# Substitutions in a nanobody against a recombinase domain-containing protein

The surface this nanobody covers is a patch of helices and loops where aromatic side chains alternate with glycines and charged residues. It belongs to a recombinase domain-containing protein from Gammaproteobacteria. Nothing here rests on measurement: every structure and every effect is predicted.

Target sequence: MTRTEHQQHRQHVLNLVYPLVKAGWKIPSYQKAVNYLNAKEIRTARGNPWTRKRLFRFLQNAGYSGLWGLKQLDIAPEIASK

Starting nanobody: QVQLQESGGGLVQPGGSLRLSCAASGLSISRHAMSWYRQAPGKERELVATTIAGAGIVQYADSVKGRFTISRDNAKNTVSLQMNSLKPEDTAVYYCNLRVETPDGAENYWGQGTQVTVSS

Computed backbone of the complex, before any changes:
């Protein structure tokens, strides 16, 4: 996977999670977000199923504190290139 | 033991400026959200500004956009709020908040607050 493909994949995951956290009054649990991604057959960059810990680490590595941090945004998130 | 200490509050005339600072100890802020809240007498505490770690993303309440600037210094473990063009309605106790998320929940830590008074 190239650097560009990796960034596109990370952005694709954020594009799926962001609407999920914005859809309701309360943020979804990590397990609900994980179940959503896995049901859509969206995998990690390494091809693994999502877990709560993998999603949490993904969000932190993308620059967010977690699902709550993502929900605080008024504009859809974009992955910083560096 | 996590502790937050605010400083920089005071009395200022309308149109003036203040810079609030929040020093965190007992935990690195580098991966956590830091926020400023304020509470005026008889009102509920309201979110003023949030900085989300790593991405450089900041968010502001509409009432302060263009006048207030939140910034963080992960190396000094501090967050600041530059408040310009202050108005009497900005009068409140300002609180620093550190939100620690985990996959299983969240913990919020609060400072003791610093009074900001905008009056002629």
């Amino acid at each position: 996977m190239t650097r560009t493909e990796h960034q596109q994949h990370r952005q694709h995951v954020l594009n799926l999670v962001y609407p999920l956290v914005k859809a309701g009054w309360k943020i979804p649990s990590y397990q609900k977000a994980v179940n959503y991604l896995n049901a859509k057959e969206i995998r990690t960059a390494r091809g693994n199923p999502w877990t709560r810990k993998r999603l949490f680490r993904f969000l932190q590595n993308a620059g967010y504190s977690g699902l709550w941090g993502l929900k605080q945004l008024d504009i859809a998130p974009e992955i910083a290139s560096k | 033991q996590v502790q937050l200490q605010e400083s920089g509050g005071g009395l200022v005339q309308p149109g003036g400026s203040l810079r609030l600072s929040c020093a965190a100890s007992g935990l690195s802020i580098s991966r956590h959200a830091m926020s400023w809240y304020r509470q005026a007498p008889g009102k509920e505490r309201e979110l003023v500004a949030t900085t989300i770690a790593g991405a450089g993303i900041v968010q502001y309440a509409d009432s302060v956009k263009g006048r207030f600037t939140i910034s963080r210094d992960n190396a000094k473990n501090t967050v600041s709020l530059q408040m310009n063009s202050l108005k009497p309605e900005d009068t409140a106790v300002y609180y620093c908040n550190l939100r620690v998320e985990t996959p299983d929940g969240a913990e919020n830590y609060w400072g003791q607050g610093t009074q900001v008074t905008v009056s002629s």

Numbering is sequential along each chain, not by an antibody scheme. All three of the nanobody's binding loops take part: CDR1 meets target Gln60 and Trp68, CDR2 covers target Tyr64, Gly69, Gln72 and Leu73, and CDR3 reaches target Arg52, Phe56 and Ser65 through Gly69. Each step alters the running best, initially this nanobody.

## Step 1: p.Arg31Ile/p.Gly54Ser/p.Ala55Ile

The binder bearing p.Arg31Ile/p.Gly54Ser/p.Ala55Ile is predicted to stick to the target about as well as the running best. Binder Ile55 adds target Gly63 to alanine's contact with Tyr64, but position 31 largely lets go of target Gln60. Ser54, like glycine, only grazes target Gly63. Gain and loss may cancel, and the starting design stays.

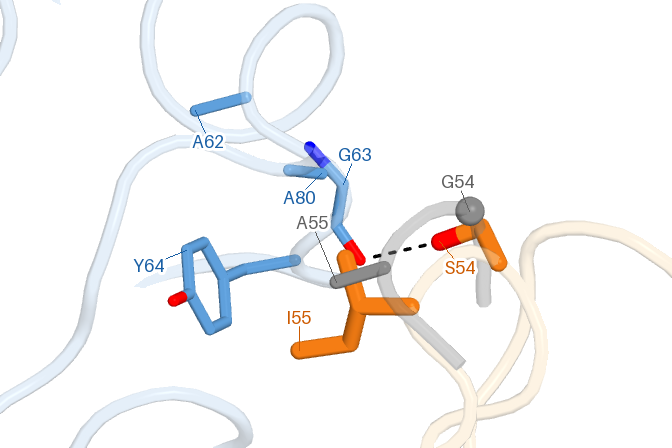
Substitutions p.Ala55Ile/p.Gly54Ser, old side chains gray and new ones orange, with target Ala62, Gly63, Tyr64 and Ala80 in blue. The close-ups each come from a single predicted structure, whose polar contacts are dashed; some don't hold up in repeat predictions, and the text doesn't count them.

## Step 2: p.Arg99Ala

Should p.Arg99Ala be adopted, the target is expected to be held more weakly. Binder Arg99 lies against target Trp68, and the variant cannot be placed reliably. Alanine is probably too short to cover the indole ring, so arginine stays.

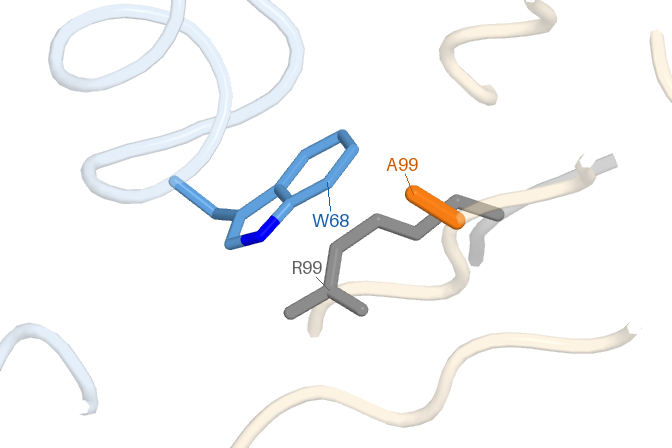
Substitution p.Arg99Ala beside target Trp68.

## Step 3: p.Arg31Leu/p.Arg99Gly/p.Pro103Ala

For p.Arg31Leu/p.Arg99Gly/p.Pro103Ala against the target, the prediction is strongly unfavorable. The original residues rest on target Gln60, Trp68 and Phe56, respectively, and the variant has no dependable bound arrangement. Losing binder Arg99 plausibly contributes, given step 2, but the three effects cannot be separated. None is kept.

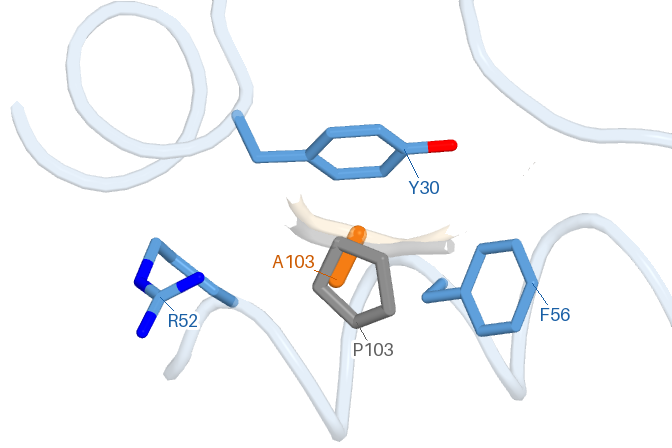
Substitution p.Pro103Ala with target Tyr30, Arg52 and Phe56.

## Step 4: p.Glu101Asp

Computed binding for the p.Glu101Asp variant shows a loss relative to the running best. Binder Glu101 hydrogen-bonds to target Ser65 and the backbone of Gly66, Leu67, Trp68 and Gly69. A helix begins here, and its free backbone NH groups suit a carboxylate. Aspartate keeps the charge but, one methylene shorter, probably reaches them poorly; its placement is uncertain. Glutamate stays.

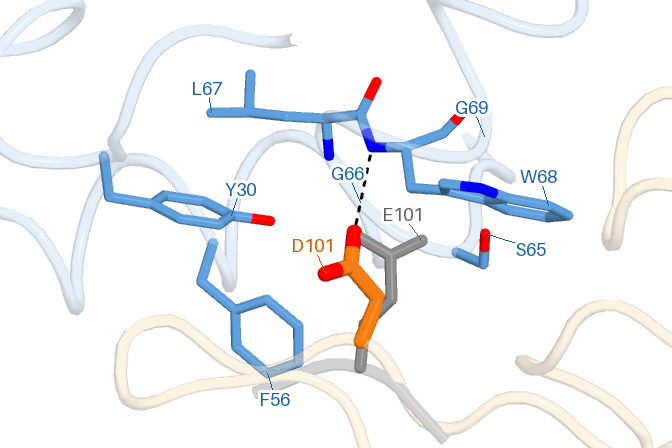
Substitution p.Glu101Asp with target Ser65 through Gly69.

## Step 5: p.Ile52Val/p.Gly54Leu/p.Ala55Lys

When p.Ile52Val/p.Gly54Leu/p.Ala55Lys is modeled, the complex is stabilized, and this becomes the running best. Binder Val52 still touches target Gly69 and Gln72 and adds a backbone-to-backbone hydrogen bond with Ser65. Binder Leu54 settles against target Gly63 and makes a similar bond there.

Binder Lys55 gives up target Tyr64, and binder Arg31 loosens from target Gln60, while binder Pro103 gains target Lys53. The new main-chain pairing may outweigh the losses, though no single substitution can take the credit.

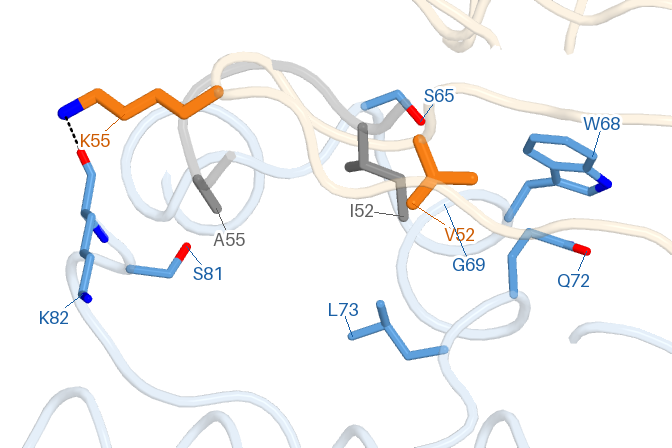
Substitutions p.Ile52Val/p.Ala55Lys with target Ser65, Gly69, Gln72 and Leu73.

## Step 6: p.Arg31Leu/p.Glu101Leu/p.Pro103Leu

The binder bearing p.Arg31Leu/p.Glu101Leu/p.Pro103Leu is predicted to stick far worse than the running best, and is dropped. Binder Arg31 contributes little contact at this point, but leucine cannot reproduce Glu101's hydrogen bonds and may disturb Pro103's fit against target Arg52, Lys53 and Phe56. With no trustworthy model of the complex, this remains inference.

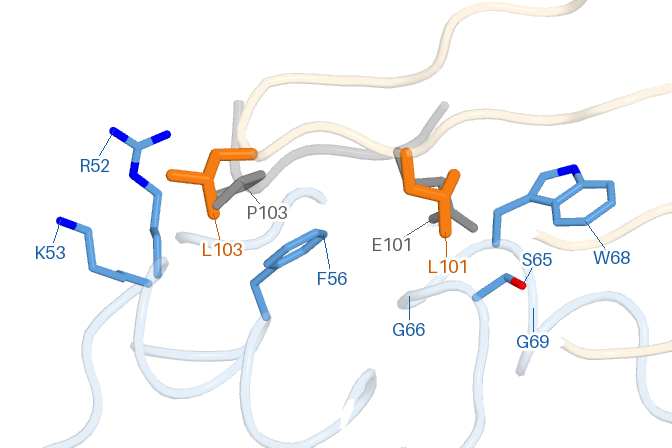
Substitutions p.Glu101Leu/p.Pro103Leu with target Arg52, Phe56, Ser65 and Trp68.

## Step 7: p.Ile57Val

With p.Ile57Val adopted, the target should be held about equally tightly, according to the prediction. Binder Ile57 leans on target Tyr64 and Leu73, whereas the smaller valine merely brushes Leu73. That packing seems to count for little, and the running best is unchanged.

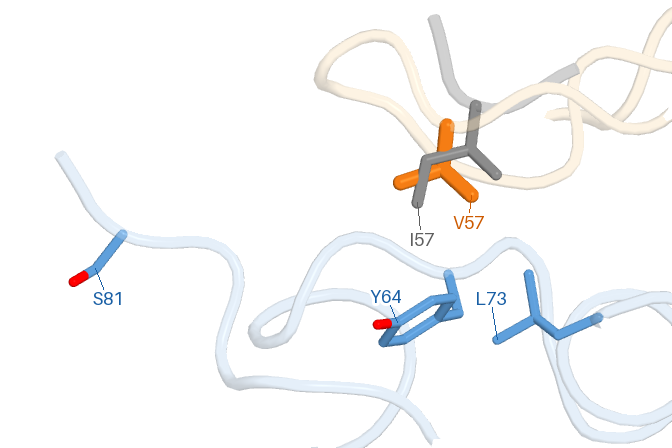
Substitution p.Ile57Val with target Tyr64, Leu73 and Ser81.

## Step 8: p.Gln59Tyr

For p.Gln59Tyr, the predicted effect on target binding is essentially nil. The ring keeps glutamine's contact with target Gln72 and extends to Asp74, but binder Val52 loses target Gln72. The trade appears even, and glutamine stays.

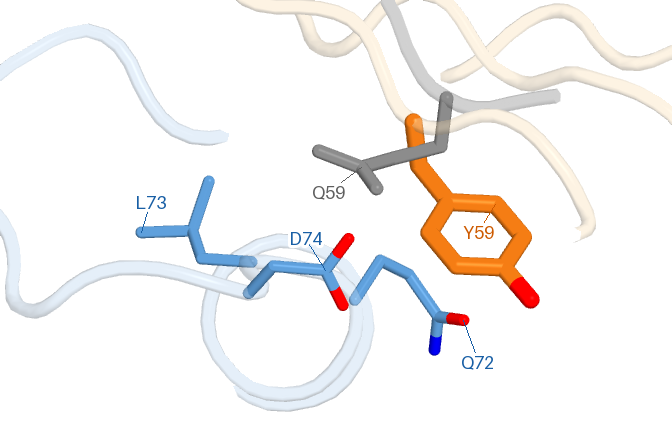
Substitution p.Gln59Tyr with target Gln72, Leu73 and Asp74.

## Step 9: p.His32Ser/p.Lys55Asp/p.Ile57Tyr

Modeled binding of the p.His32Ser/p.Lys55Asp/p.Ile57Tyr variant comes out as a loss, so the running best stands. Binder Tyr57 retains target Leu73 but loses Tyr64, while binder Ser32 and Asp55 only skim target Ser65 and Gly63. Step 7 loses the same Tyr64 contact without penalty, so the contacts do not explain this result.

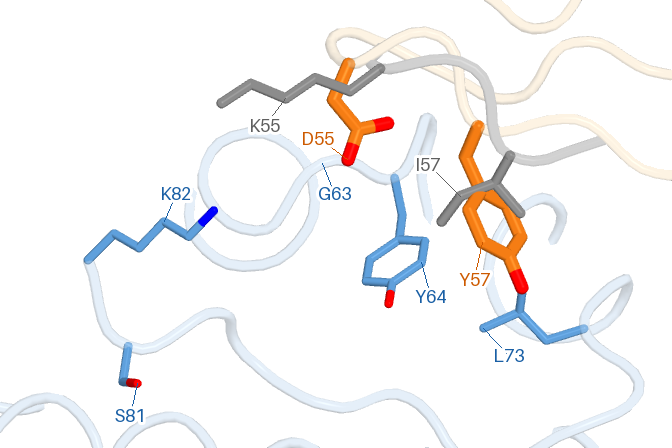
Substitutions p.Ile57Tyr/p.Lys55Asp with target Gly63, Tyr64 and Leu73.

## Step 10: p.Val52Ile

When p.Val52Ile is modeled, the stability of the complex is about the same. Restoring isoleucine keeps target Gly69 and exchanges the Ser65 hydrogen bond and Gln72 contact for packing against Tyr64. This suggests that step 5 owes more to binder positions 54 and 55 than to 52. Valine stays.

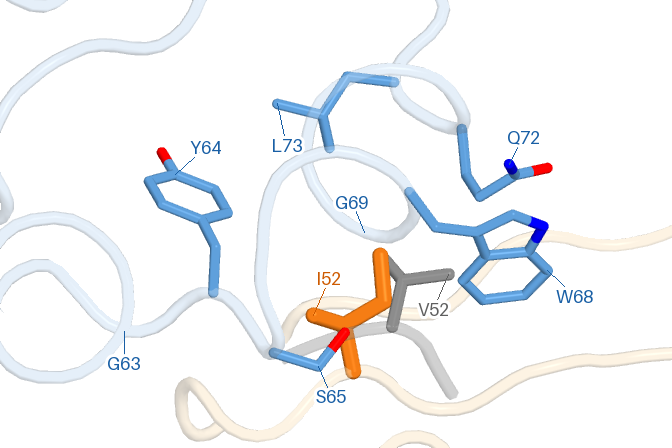
Substitution p.Val52Ile with target Tyr64, Ser65, Gly69 and Gln72.

## Step 11: p.Ala53Gly

The binder bearing p.Ala53Gly is predicted to stick better than the running best, and replaces it. Neither alanine nor glycine makes much contact here; the changes lie elsewhere. Binder Lys55 gains hydrogen bonds to the backbone of target Gly63 and Glu78, and binder Gln59 gains one to target Asp74. Glycine's small size and backbone freedom may let CDR2 seat more closely.

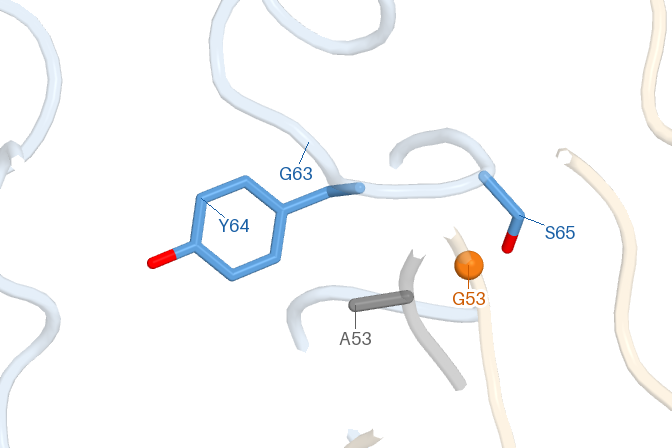
Substitution p.Ala53Gly with target Gly63, Tyr64 and Ser65.

## Step 12: p.Glu101Leu

Should p.Glu101Leu be adopted, the target is expected to be held far more weakly. Leucine offers similar bulk but no side-chain acceptors for the hydrogen bonds from target Ser65 through Gly69, and no convincing complex emerges. This substitution alone could account for step 6, and it is rejected.

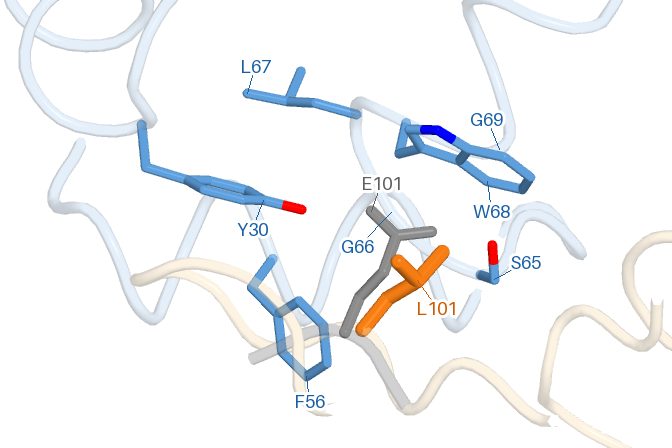
Substitution p.Glu101Leu, laid onto the earlier design's pose, with target Ser65 through Gly69.

## Step 13: p.Thr102Ile

For p.Thr102Ile against the target, the prediction is unfavorable, so threonine stays. Both side chains only graze target Tyr30 and Phe56. Binder Pro103 and Asp104 gain contacts around target Ser29 and Tyr30, but binder Val52 loses target Gly69 and Gln72, and binder Gln59 loses its bond to target Asp74. The CDR3 gains may come at the expense of CDR2's fit.

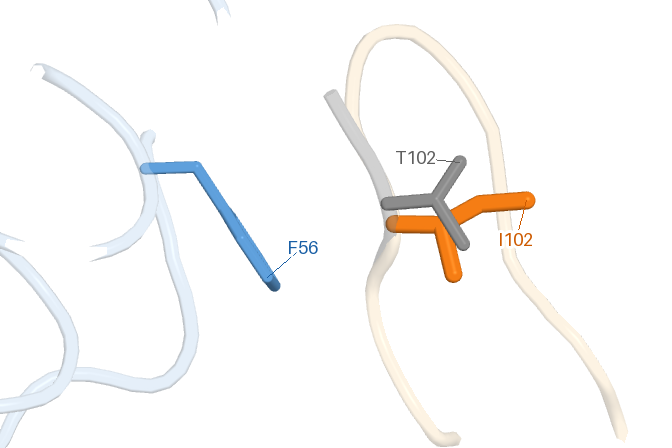
Substitution p.Thr102Ile beside target Phe56.

## Step 14: p.Thr50Tyr/p.Lys55Arg/p.Thr102Asn

Computed binding for p.Thr50Tyr/p.Lys55Arg/p.Thr102Asn shows a large loss relative to the running best, which stands. Where binder Thr50 skims target Trp68, Tyr50 packs against target Gln72 and hydrogen-bonds to its backbone, while binder Val52 loses that residue. Binder Arg55 trades the backbone bond with target Gly63 for a hydrogen bond to Tyr64. Binder Asn102 stays peripheral, and Arg31 regains target Gln60. Crowding by tyrosine is possible, but the contacts do not explain so large a loss.

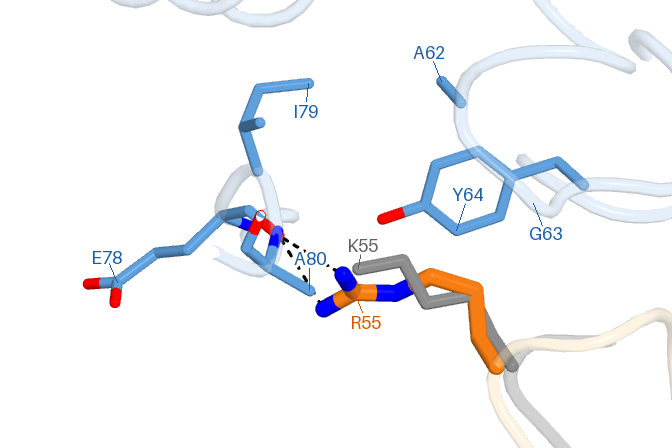
Substitution p.Lys55Arg with target Gly63, Tyr64 and Glu78.

## Step 15: p.Thr50Ile/p.Val52Pro/p.Gln59Glu

When p.Thr50Ile/p.Val52Pro/p.Gln59Glu is modeled, the complex is greatly destabilized, and the set is discarded. The variant's position is unresolved, so explanations are tentative. Proline may distort CDR2 where valine meets target Gly69 and Gln72, glutamate may repel target Asp74, glutamine's hydrogen-bond partner, and isoleucine adds bulk near target Trp68.

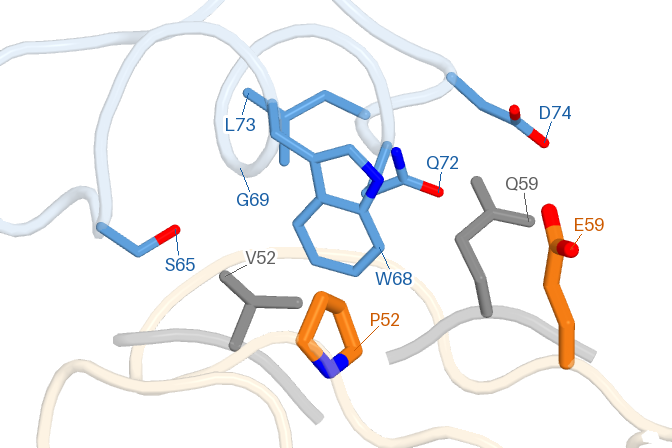
Substitutions p.Val52Pro/p.Gln59Glu with target Gly69, Gln72 and Asp74.

## Step 16: p.Lys55Val

The binder bearing p.Lys55Val is predicted to stick better, and becomes the running best. Valine keeps the backbone bond with target Gly63 and the packing against Gly63 and Tyr64, but drops the bond to Glu78. Binder Val52 gains target Tyr64 and backbone-mediated hydrogen bonds with Ser65, although binder Ile57 loses target Tyr64 and binder Gln59 its bond to target Asp74.

A compact, branched side chain may favor main-chain pairing in this version of the loop. Context may matter, since the set containing Ile55 in step 1 brings no gain.

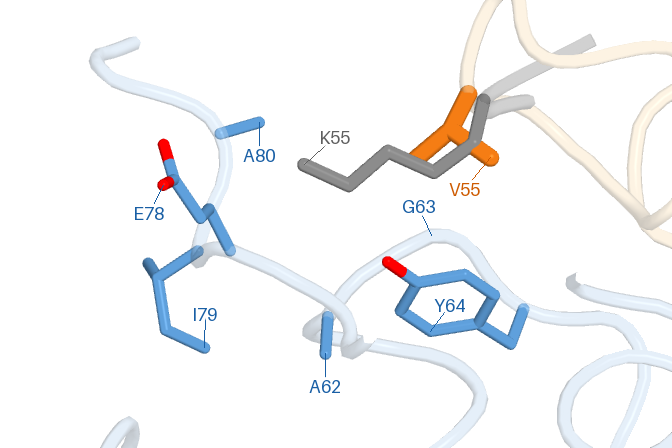
Substitution p.Lys55Val with target Gly63, Tyr64 and Glu78.

## Step 17: p.Arg31Phe/p.Arg99Leu/p.Glu101Leu

Should p.Arg31Phe/p.Arg99Leu/p.Glu101Leu be adopted, the predicted hold on the target is far weaker. Binder Arg31 hydrogen-bonds to the backbone of target Gln60, binder Arg99 covers target Trp68, and binder Glu101's network now includes target Tyr30. The hydrophobic replacements yield no reliable complex and are not kept. Judging by step 12, losing glutamate could suffice.

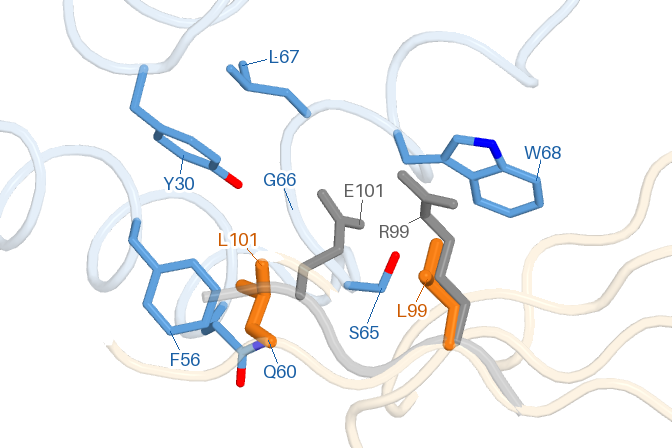
Substitutions p.Glu101Leu/p.Arg99Leu, laid onto the earlier design's pose, with target Tyr30, Ser65 and Trp68.

## The final design and what the target wants

The overall best comes from step 16 and carries p.Ile52Val/p.Ala53Gly/p.Gly54Leu/p.Ala55Val, all in CDR2. It is predicted to bind far better than the starting nanobody, with a confidently modeled interface.

Final sequence: QVQLQESGGGLVQPGGSLRLSCAASGLSISRHAMSWYRQAPGKERELVATTVGLVGIVQYADSVKGRFTISRDNAKNTVSLQMNSLKPEDTAVYYCNLRVETPDGAENYWGQGTQVTVSS

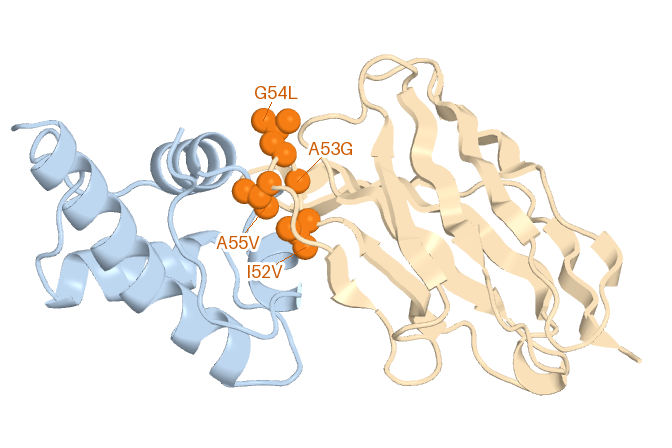
The final complex, target pale blue and binder pale orange, with side chains that differ from the start as orange spheres.

The predictions favor a binder that engages this target's exposed backbone. In CDR3, that means glutamate at 101, reaching target Ser65 through Gly69, supported by arginine at 99 against target Trp68. Binder Pro103 on target Phe56 and binder Asp104's salt bridge to target Arg52 persist, though neither is tested alone.

In CDR2, the predictions favor main-chain pairing with target Gly63 and Ser65, with valine at 52, glycine at 53, leucine at 54 and valine at 55. They tolerate isoleucine at 52, valine at 57 and tyrosine at 59.

They disfavor a shorter or nonpolar residue at binder position 101, truncation at 99 and isoleucine at 102. Extra bulk at 50, proline at 52 and acids at 55 or 59 also warrant caution, although each appears only alongside other substitutions.